# Reading a nanobody interface on a TlpA-family protein, one mutation at a time

How does a small binding surface grip a patch of protein that is greasy in the middle and charged at the edges? That is the problem posed by this target, a TlpA disulfide reductase family protein from unclassified Chryseobacterium. Its family is known for thiol-disulfide chemistry built on a thioredoxin-like fold, and the sequence here may be a single domain of the full protein.

The site combines helix, strand and loop. Methionine, tryptophan and leucine side chains offer a hydrophobic surface, exposed strand edges offer backbone hydrogen bonds, and lysine, arginine and glutamate add charge. A binder has to cover the greasy parts without stranding a charge or crowding a tight spot.

The binder is a nanobody, a single antibody domain that makes most of its contacts through three loops, CDR1, CDR2 and CDR3. Nothing here was measured: the structures and the outcomes are all computed.

Target sequence: MKLSEIIKKNKYTMLDFWASWCMPCRAEFPNQRKAYEQYHQKGFEIYAVSLDDTMKSWLKALEKENTPWYNLVDVKGMKGNSTNSYGVNSIPATFLITQNGTIIASGDELRGNGLRKILKNLFK

Starting nanobody: QVQLVESGGGLVQAGGSLRLSCAASGFTISDYLAWWYRQAPGKEREWVAAINDDGSETWYADSVKGRFTISRDNAKNTVYLQMNSLKPEDTAVYYCNVQDPYNGVDADQYWGQGTQVTVSA

Predicted starting complex, target first:
Amino acid sequence: MKLSEIIKKNKYTMLDFWASWCMPCRAEFPNQRKAYEQYHQKGFEIYAVSLDDTMKSWLKALEKENTPWYNLVDVKGMKGNSTNSYGVNSIPATFLITQNGTIIASGDELRGNGLRKILKNLFK
Amino acid sequence: QVQLVESGGGLVQAGGSLRLSCAASGFTISDYLAWWYRQAPGKEREWVAAINDDGSETWYADSVKGRFTISRDNAKNTVYLQMNSLKPEDTAVYYCNVQDPYNGVDADQYWGQGTQVTVSA
Repeated sequence: MKLSEIIKKNKYTMLDFWASWCMPCRAEFPNQRKAYEQYHQKGFEIYAVSLDDTMKSWLKALEKENTPWYNLVDVKGMKGNSTNSYGVNSIPATFLITQNGTIIASGDELRGNGLRKILKNLFK
Repeated sequence: QVQLVESGGGLVQAGGSLRLSCAASGFTISDYLAWWYRQAPGKEREWVAAINDDGSETWYADSVKGRFTISRDNAKNTVYLQMNSLKPEDTAVYYCNVQDPYNGVDADQYWGQGTQVTVSA
């Protein structure tokens, strides 16, 4: 099952590029968890792609953070195909994607209370 | 026709052993990272063991280190979890997961249906 299939199965999907060494990425996880708890059953999914270049670092971070959404690793990191496809030059990088594949919000819009504010309006 | 199928679960007494198998069909597992996850009732799913594509490196959650061993046989398209010194806390549905680590958002990921492991006191 690929990201494209997960997008089709949900009303909104947030694509999250992060890494274990990215403190600002991990600092957003409490906000993302609150949004996930509130909206996942209504059709919101998170798809997290780690850009860690070691399995050990990624798995240690996952064990600590225990994030409940889809978690994958791209061992090519910033040189990988997905960072090129989405134009990702730095992390955190986040994209809120509709069921039809349209990016409707990204970056700073999704930080802090931004993700939940947007989802509140979308799920009215 | 693509699927992962777990087997080897069951009821076992504390201190006992089980060996789980995860057989892939419809695709070749050899380019994939593999995981065992578990989910106890009322808990979030958590990873417990991982193995890289050629089997040269393995990783374990602290809760299972020294008791569980992940392995793979790429010629048989299968991943294994040897579980020793089982505790009631290990009671869960165990899931096999594989993912392509090389293609990012275009990577395939597959989950099995799970196999129940129940450890009685």

Residues are numbered sequentially along each chain, not by an antibody scheme.

In the starting model, the binder's L33 and W35 (CDR1) and W59 (CDR2) lie against the target's helix around M55 and L59. Framework residue E44 forms a salt bridge with the target's R33. In CDR3, P101 and Y102 meet V75, V105 sits among L3, L15, F17, S82 and Y86, and D108 pairs with K2. Each round below mutates the parent, meaning the best design so far.

## A107F

Can the small A107 in CDR3 become a large aromatic? In the parent, this alanine only grazes the target's M1, K2, Y47 and L72.

A107F is expected to be a much weaker binder, so the parent stays. The model gives no dependable placement for F107, and so no new contacts to read. The likely problem is size: a phenylalanine needs far more room than an alanine.

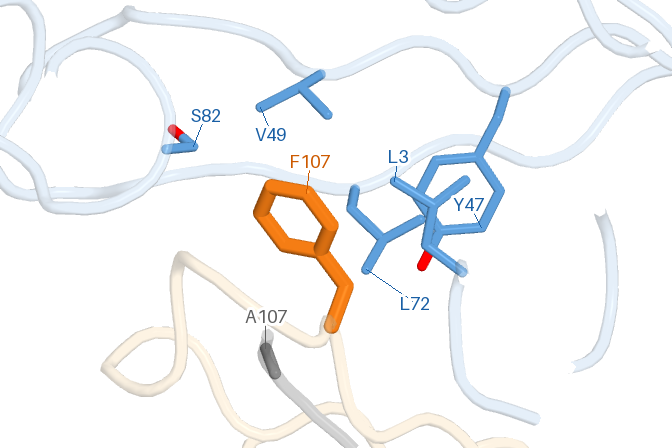
Close-up of A107F near the target's L3, Y47, V49, L72 and S82, with the old side chain in gray, the new one in orange and the target in blue. The close-ups each come from a single predicted structure, whose polar contacts are dashed; the text follows the consensus of the predictions, so the two can differ.

## P101I/D106N

What if P101 turns into a branched aliphatic while nearby D106 loses its charge? P101 shares a backbone-to-backbone hydrogen bond with the target's V75 and rests against its side chain. D106, also in CDR3, only skims K2.

Computed binding goes down, and the parent is kept. Neither new residue can be placed reliably, so the contacts don't explain the drop. Because the mutations came together, neither can be singled out.

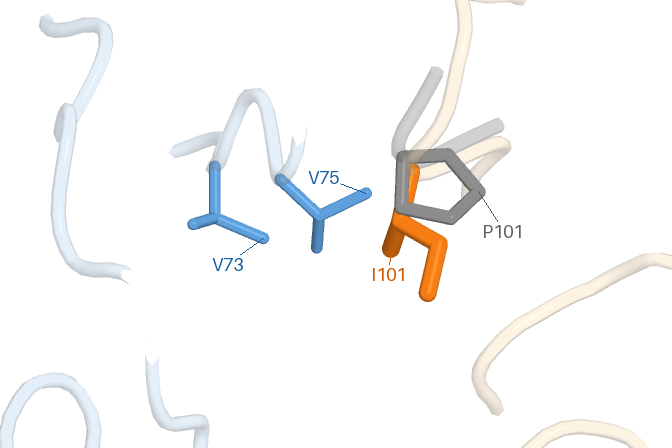
Close-up of P101I beside the target's V73 and V75.

## A107I

Would a greasy side chain without a ring suit position 107? The parent still has A107 here, lightly touching M1, K2, Y47 and L72.

The calculation strongly disfavors A107I, and alanine remains. Again the modelled complex is too uncertain to show what the new side chain meets. Isoleucine and phenylalanine differ in shape but are both much bigger than alanine, so added bulk is a plausible common cause.

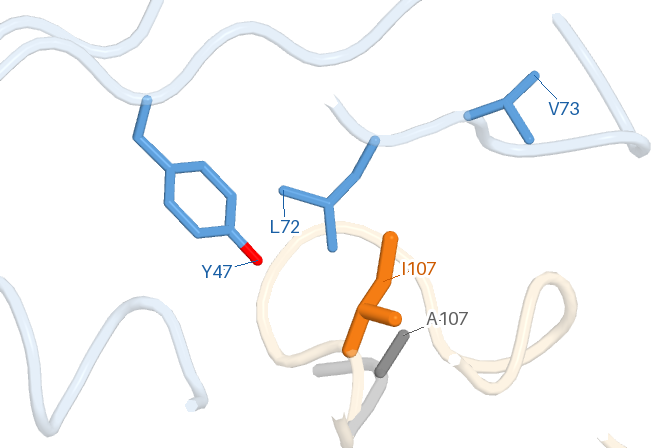
Close-up of A107I near the target's Y47, L72 and V73.

## P101L/V105I

Can two hydrophobic CDR3 residues be exchanged for larger hydrophobic ones? P101 holds V75 by backbone and side chain. V105 is surrounded by the target's L3, L15, F17, S82 and Y86.

The pair is predicted to be strongly deleterious, and neither mutation is carried forward. With no trustworthy geometry for L101 or I105, the blame can't be divided between them. Hydrophobic character is kept at both positions, so its loss can't be the reason.

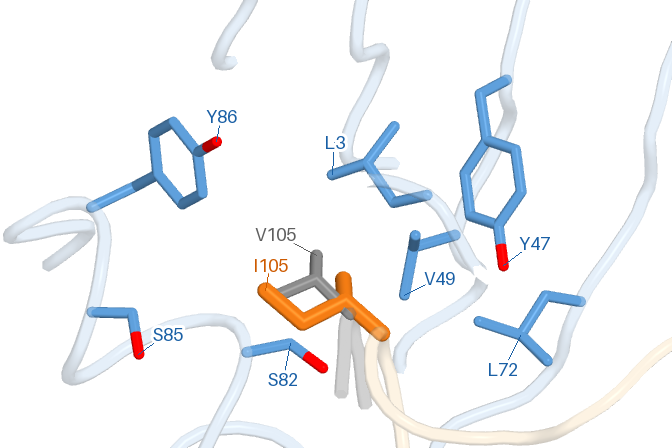
Close-up of V105I among the target's L3, Y47, V49, L72, S82, S85 and Y86.

## L33F

What does an aromatic ring do at CDR1 position 33? The parent's L33 packs against the target's M55.

Here computed binding goes up by a wide margin, and L33F joins the parent. F33 still packs on M55. Elsewhere, W47 now also reaches L62 and Q109 reaches Y70, while Q99 gives up its hydrogen bond to the backbone of V73. A larger aromatic surface against methionine probably helps, though the change in contacts is modest beside the predicted gain.

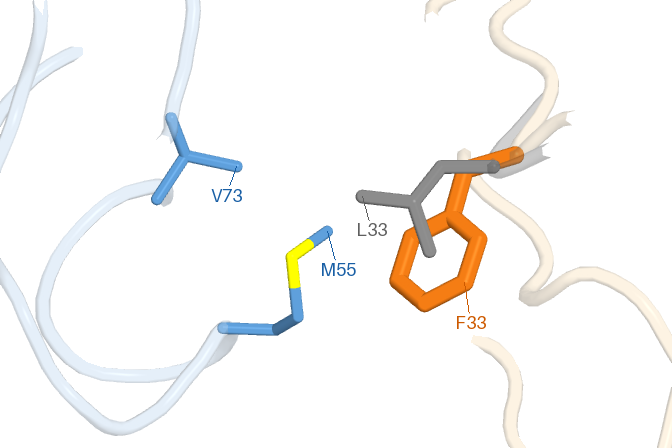
Close-up of L33F beside the target's M55 and V73.

## G104Q

Is there space for a long polar side chain at G104? This CDR3 glycine lies lightly against the target's Y47, L72, D74 and S82.

G104Q is predicted to weaken binding greatly, and the glycine stays. Q104 has no reliable position in the model. Glycine has no side chain at all, so the simplest inference is that there is little room for one here.

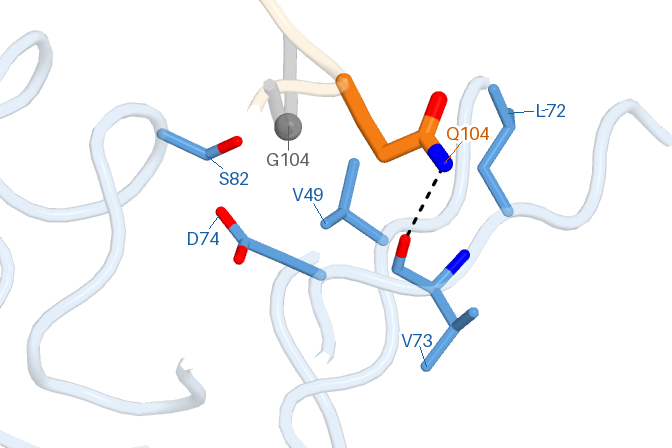
Close-up of G104Q near the target's V49, L72, V73, D74 and S82.

## G104E

Does a negative charge fare any differently at the same glycine? The surroundings are unchanged, and they include the acidic D74.

The mutant is expected to be a far weaker binder, and the parent is untouched. No dependable contacts emerge for E104. Bulk may again be at fault, and a second negative charge near D74 could add to the penalty.

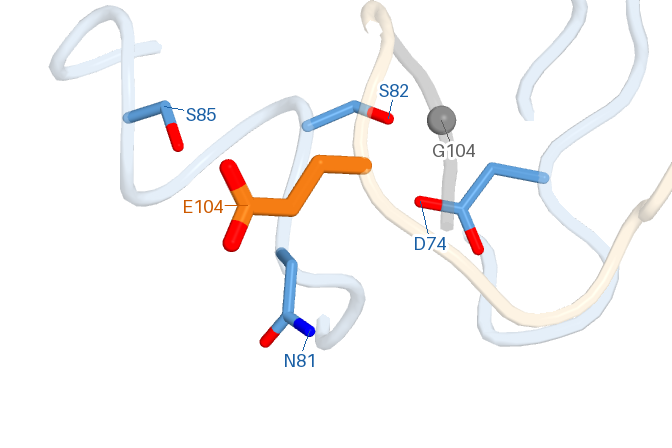
Close-up of G104E near the target's D74, N81, S82 and S85.

## F33K

Could position 33 carry a positive charge? F33, now part of the parent, packs on the target's M55.

The calculation disfavors F33K heavily, so phenylalanine is retained. The predicted complex is too unsettled to show where K33 goes. Lysine's charge is a poor match for a methionine side chain, which probably accounts for at least part of the loss.

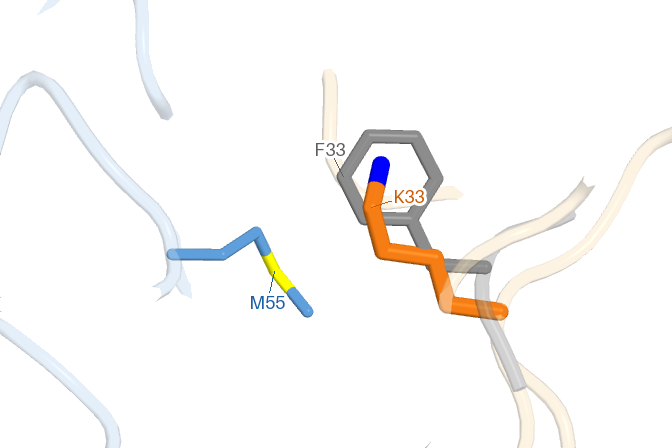
Close-up of F33K beside the target's M55.

## P101D

Can P101 be replaced by something small and acidic? The proline's role is the same as before: a backbone pairing with V75 plus contact with its side chain.

P101D is predicted to be highly deleterious and is dropped. This time the contacts are readable: D101 only brushes V75, and the backbone pairing is gone. W47 also loses L62, while G104 gains a backbone hydrogen bond to Y47. A charged group facing valine is a likely mismatch.

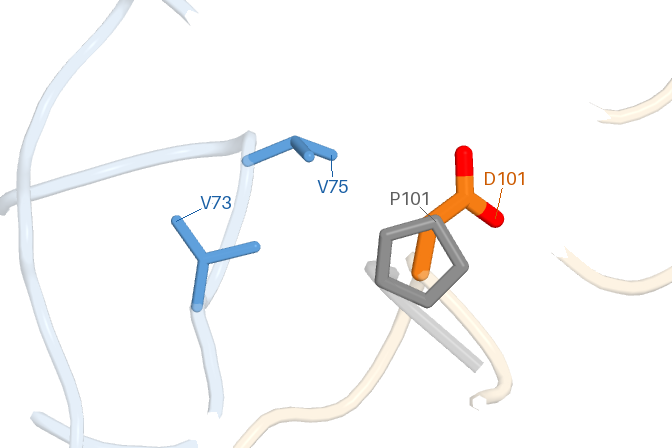
Close-up of P101D beside the target's V73 and V75.

## Q109W

What happens when a polar CDR3 residue becomes the largest aromatic one? Q109 pairs backbone to backbone with the target's M1, and its side chain lies on Y70 and L72.

Q109W is predicted to be beneficial, and it enters the parent. W109 keeps the M1 pairing and spreads over M1, K2, I6, Y47, Y70 and L72, with a hydrogen bond to Y47. D108 no longer packs on K2, though their salt bridge remains. The broad aromatic surface plausibly suits this mostly greasy patch.

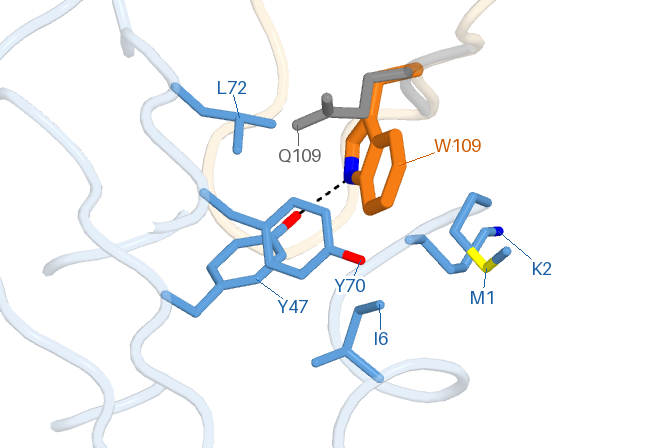
Close-up of Q109W among the target's M1, K2, I6, Y47, Y70 and L72.

## D108R/W109G

How much rides on these two neighbors in CDR3? D108 forms a salt bridge with the target's K2, and W109 covers the patch just described.

Together, the mutations are expected to make a much weaker binder, and both are rejected. R108 sets a positive charge near K2, where the salt bridge used to be, and G109 hardly meets M1. V105 also loses F17 and Y86. Lost charge pairing and lost aromatic surface are both credible causes, but this round can't separate them.

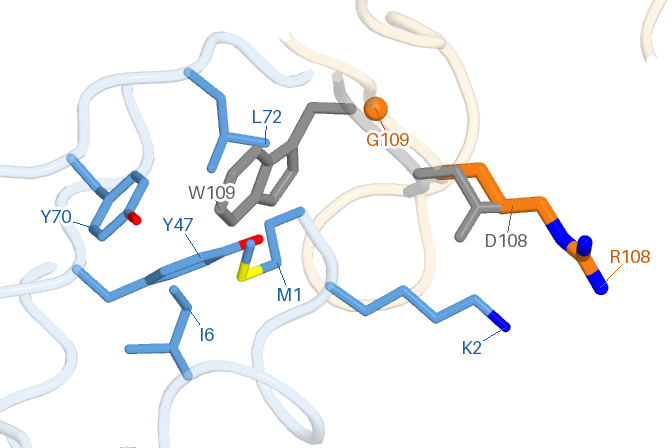
Close-up of D108R and W109G near the target's M1, K2, I6, Y47, Y70 and L72.

## A50V/N103Y

Can two lightly engaged residues do more? A50 in CDR2 just meets the target's L59, and N103 in CDR3 grazes N81 and S82.

Computed binding drops sharply, and the parent stands. Yet V50 now packs on M55 and L59, and Y103 gains a backbone hydrogen bond to S82. The costs appear elsewhere: E44 loses its salt bridge with R33, and W35 comes away from M55. Those losses may outweigh the local gains, but which mutation causes them is unknown.

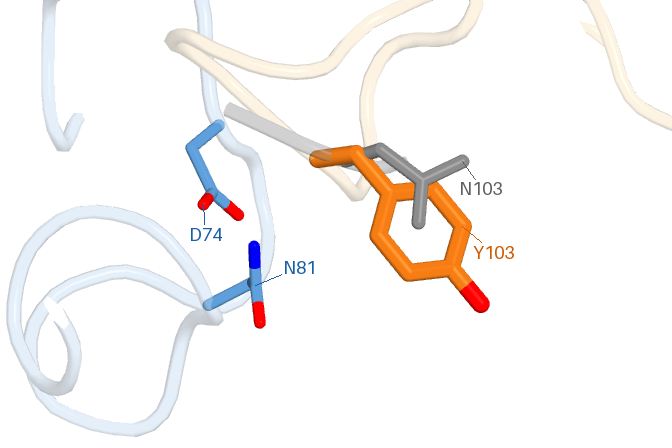
Close-up of N103Y near the target's D74 and N81.

## G104P

Does a compact, rigid residue fit at 104? The parent's glycine lies near the target's D74 and S82.

G104P is predicted to weaken binding severely, so glycine is kept. P104 actually makes plenty of contacts, with V49, L72, V73, D74 and S82, plus a backbone hydrogen bond to Y47. Meanwhile V105 loses L15, F17 and its backbone hydrogen bond to S82. One reading is that filling this spot displaces V105.

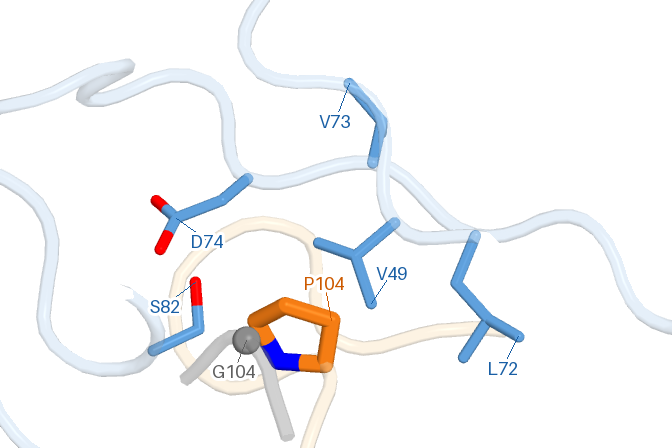
Close-up of G104P near the target's V49, L72, V73, D74 and S82.

## F33L

Is the ring at position 33 still needed now that W109 is in place? This mutation restores the starting leucine, while the parent's F33 packs on M55.

A far weaker binder is expected, and F33 stays. L33 touches M55 as well, but W35 no longer does, and E44 now sits near the target's like-charged E37. Losing aromatic surface is the likely root, in keeping with the gain predicted for L33F.

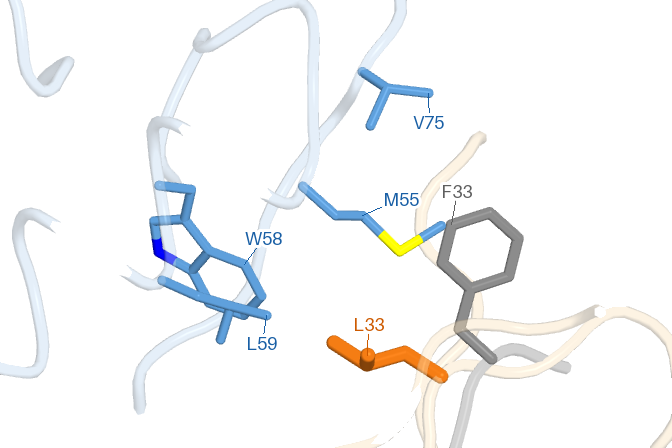
Close-up of F33L near the target's M55, W58, L59 and V75.

## W35Y/Y110W

What if one aromatic shrinks while another grows? W35 in CDR1 packs on the target's M55, W58 and L59. Y110, at the end of CDR3, only skims M1.

The pair is favored by the calculation, and both mutations are carried forward. The contacts don't explain why: Y35 keeps M55 and W58 but loses L59, W110 still only skims M1, and W47 gives up L62 and its hydrogen bond to the backbone of L59. Credit can't be assigned to either mutation alone.

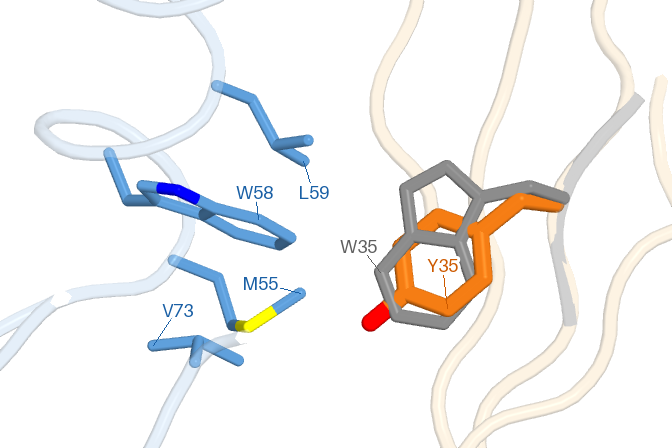
Close-up of W35Y near the target's M55, W58, L59 and V73.

## F33V/Q99F

Can the aromatic ring move from CDR1 to CDR3? F33 packs on M55, while Q99 hydrogen-bonds to the backbone of N71 and lies on L72.

The swap is predicted to be strongly deleterious, and the parent is unchanged. V33 touches M55 and W58, and F99 meets W58, L72 and V73, but the whole nanobody shifts. E44 trades its salt bridge with R33 for contact with H40, and W47 loses L59. F99 also lacks the polar group that served N71, though the two mutations can't be untangled.

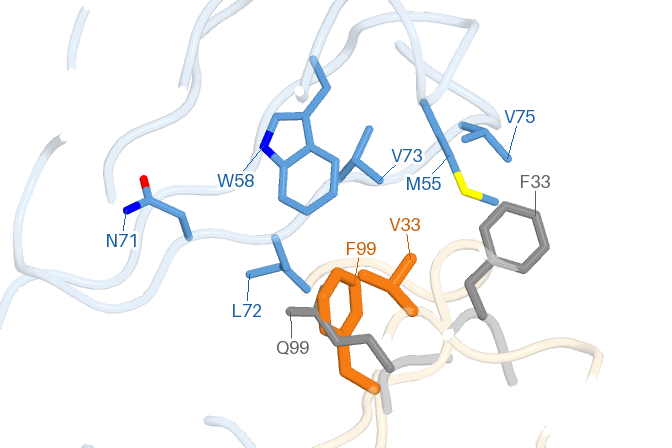
Close-up of F33V and Q99F near the target's M55, W58, N71, L72, V73 and V75.

## G104A/W109V

Will the smallest possible side chain pass at 104, alongside a trimmed residue 109? G104 lightly touches V49, D74 and S82, and W109 spans M1 to L72 with its hydrogen bond to Y47.

This pair is expected to be a weaker binder, and neither mutation is adopted. A104 packs on V49 and L72 and gains backbone hydrogen bonds to Y47 and S82. V109 keeps only the M1 pairing, Y70 and L72, and V105 loses L15 and F17. The reduced surface at 109 probably contributes, but the share due to A104 is unclear.

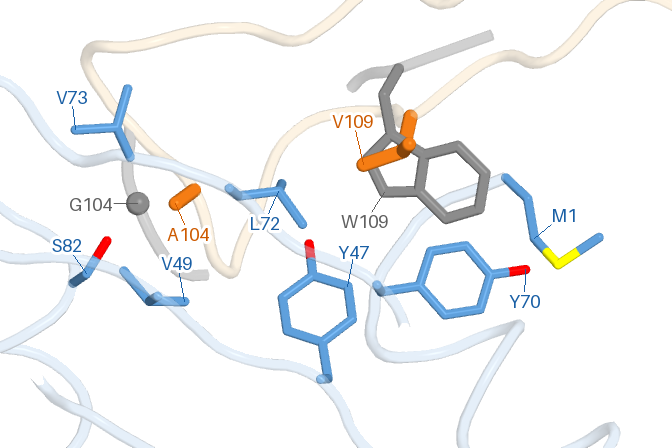
Close-up of G104A and W109V near the target's M1, Y47, V49, Y70, L72, V73 and S82.

## A50T

What does a slightly larger, partly polar residue do at A50 on its own? The alanine barely meets L59.

A50T is predicted to be essentially neutral, and the parent keeps its alanine. T50 packs on L59, but that extra contact brings no clear benefit in the calculation.

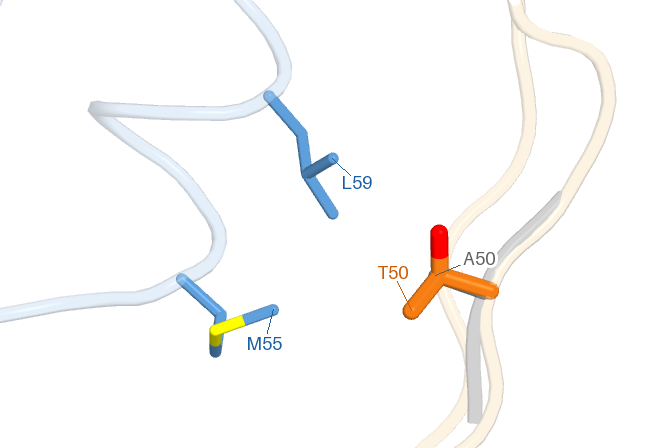
Close-up of A50T near the target's M55 and L59.

## The final design

The best design overall is the parent left after A50T. It carries L33F, W35Y, Q109W and Y110W, and is predicted to bind far more strongly than the starting nanobody.

Final nanobody: QVQLVESGGGLVQAGGSLRLSCAASGFTISDYFAYWYRQAPGKEREWVAAINDDGSETWYADSVKGRFTISRDNAKNTVYLQMNSLKPEDTAVYYCNVQDPYNGVDADWWWGQGTQVTVSA

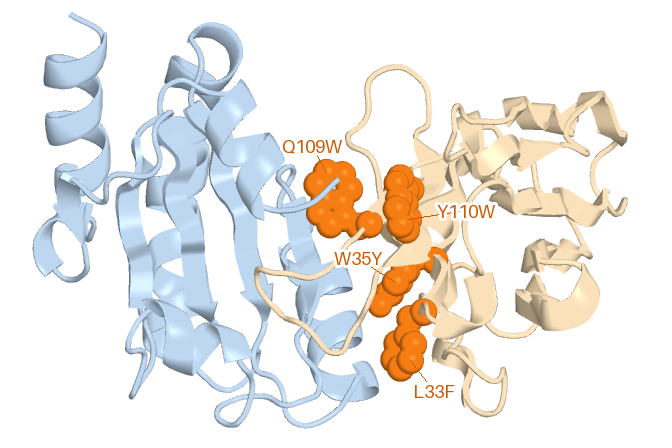
The whole final complex, with the target in pale blue, the binder in pale orange and the side chains that differ from the start as orange spheres.

## What this target wants from a binder

The predictions favor aromatic surface in two places. At position 33, facing the target's M55, phenylalanine is preferred to leucine and lysine in single mutations; valine also fares badly, though alongside Q99F. At 109, tryptophan covers the patch from M1 to L72 and improves on glutamine. Glycine and valine there accompany weaker predictions, each with a second mutation involved. Tyrosine at 35 and tryptophan at 110 are favored only as a pair.

Other positions seem to want restraint. Glycine is the safest choice at 104, since glutamine, glutamate and proline each do much worse alone, and alanine does worse in company. Alanine is preferred at 107, where both larger hydrophobic residues fail in the calculation. At 101, proline suits V75: aspartate is clearly disfavored, while isoleucine and leucine were tried only in losing pairs. Valine at 105 fills a greasy pocket, but its one replacement was also paired. Position 50 tolerates threonine without gain.

Charge should complement the target's edges. The final model keeps E44 opposite R33 and D108 opposite K2, and the one round that put a positive charge beside K2 did badly, with W109 removed at the same time. What the predictions advise against is bulk at 104 or 107, charge against M55 or V75, and judging a mutation by its new contacts alone, since G104P gains several and is still expected to bind far more weakly.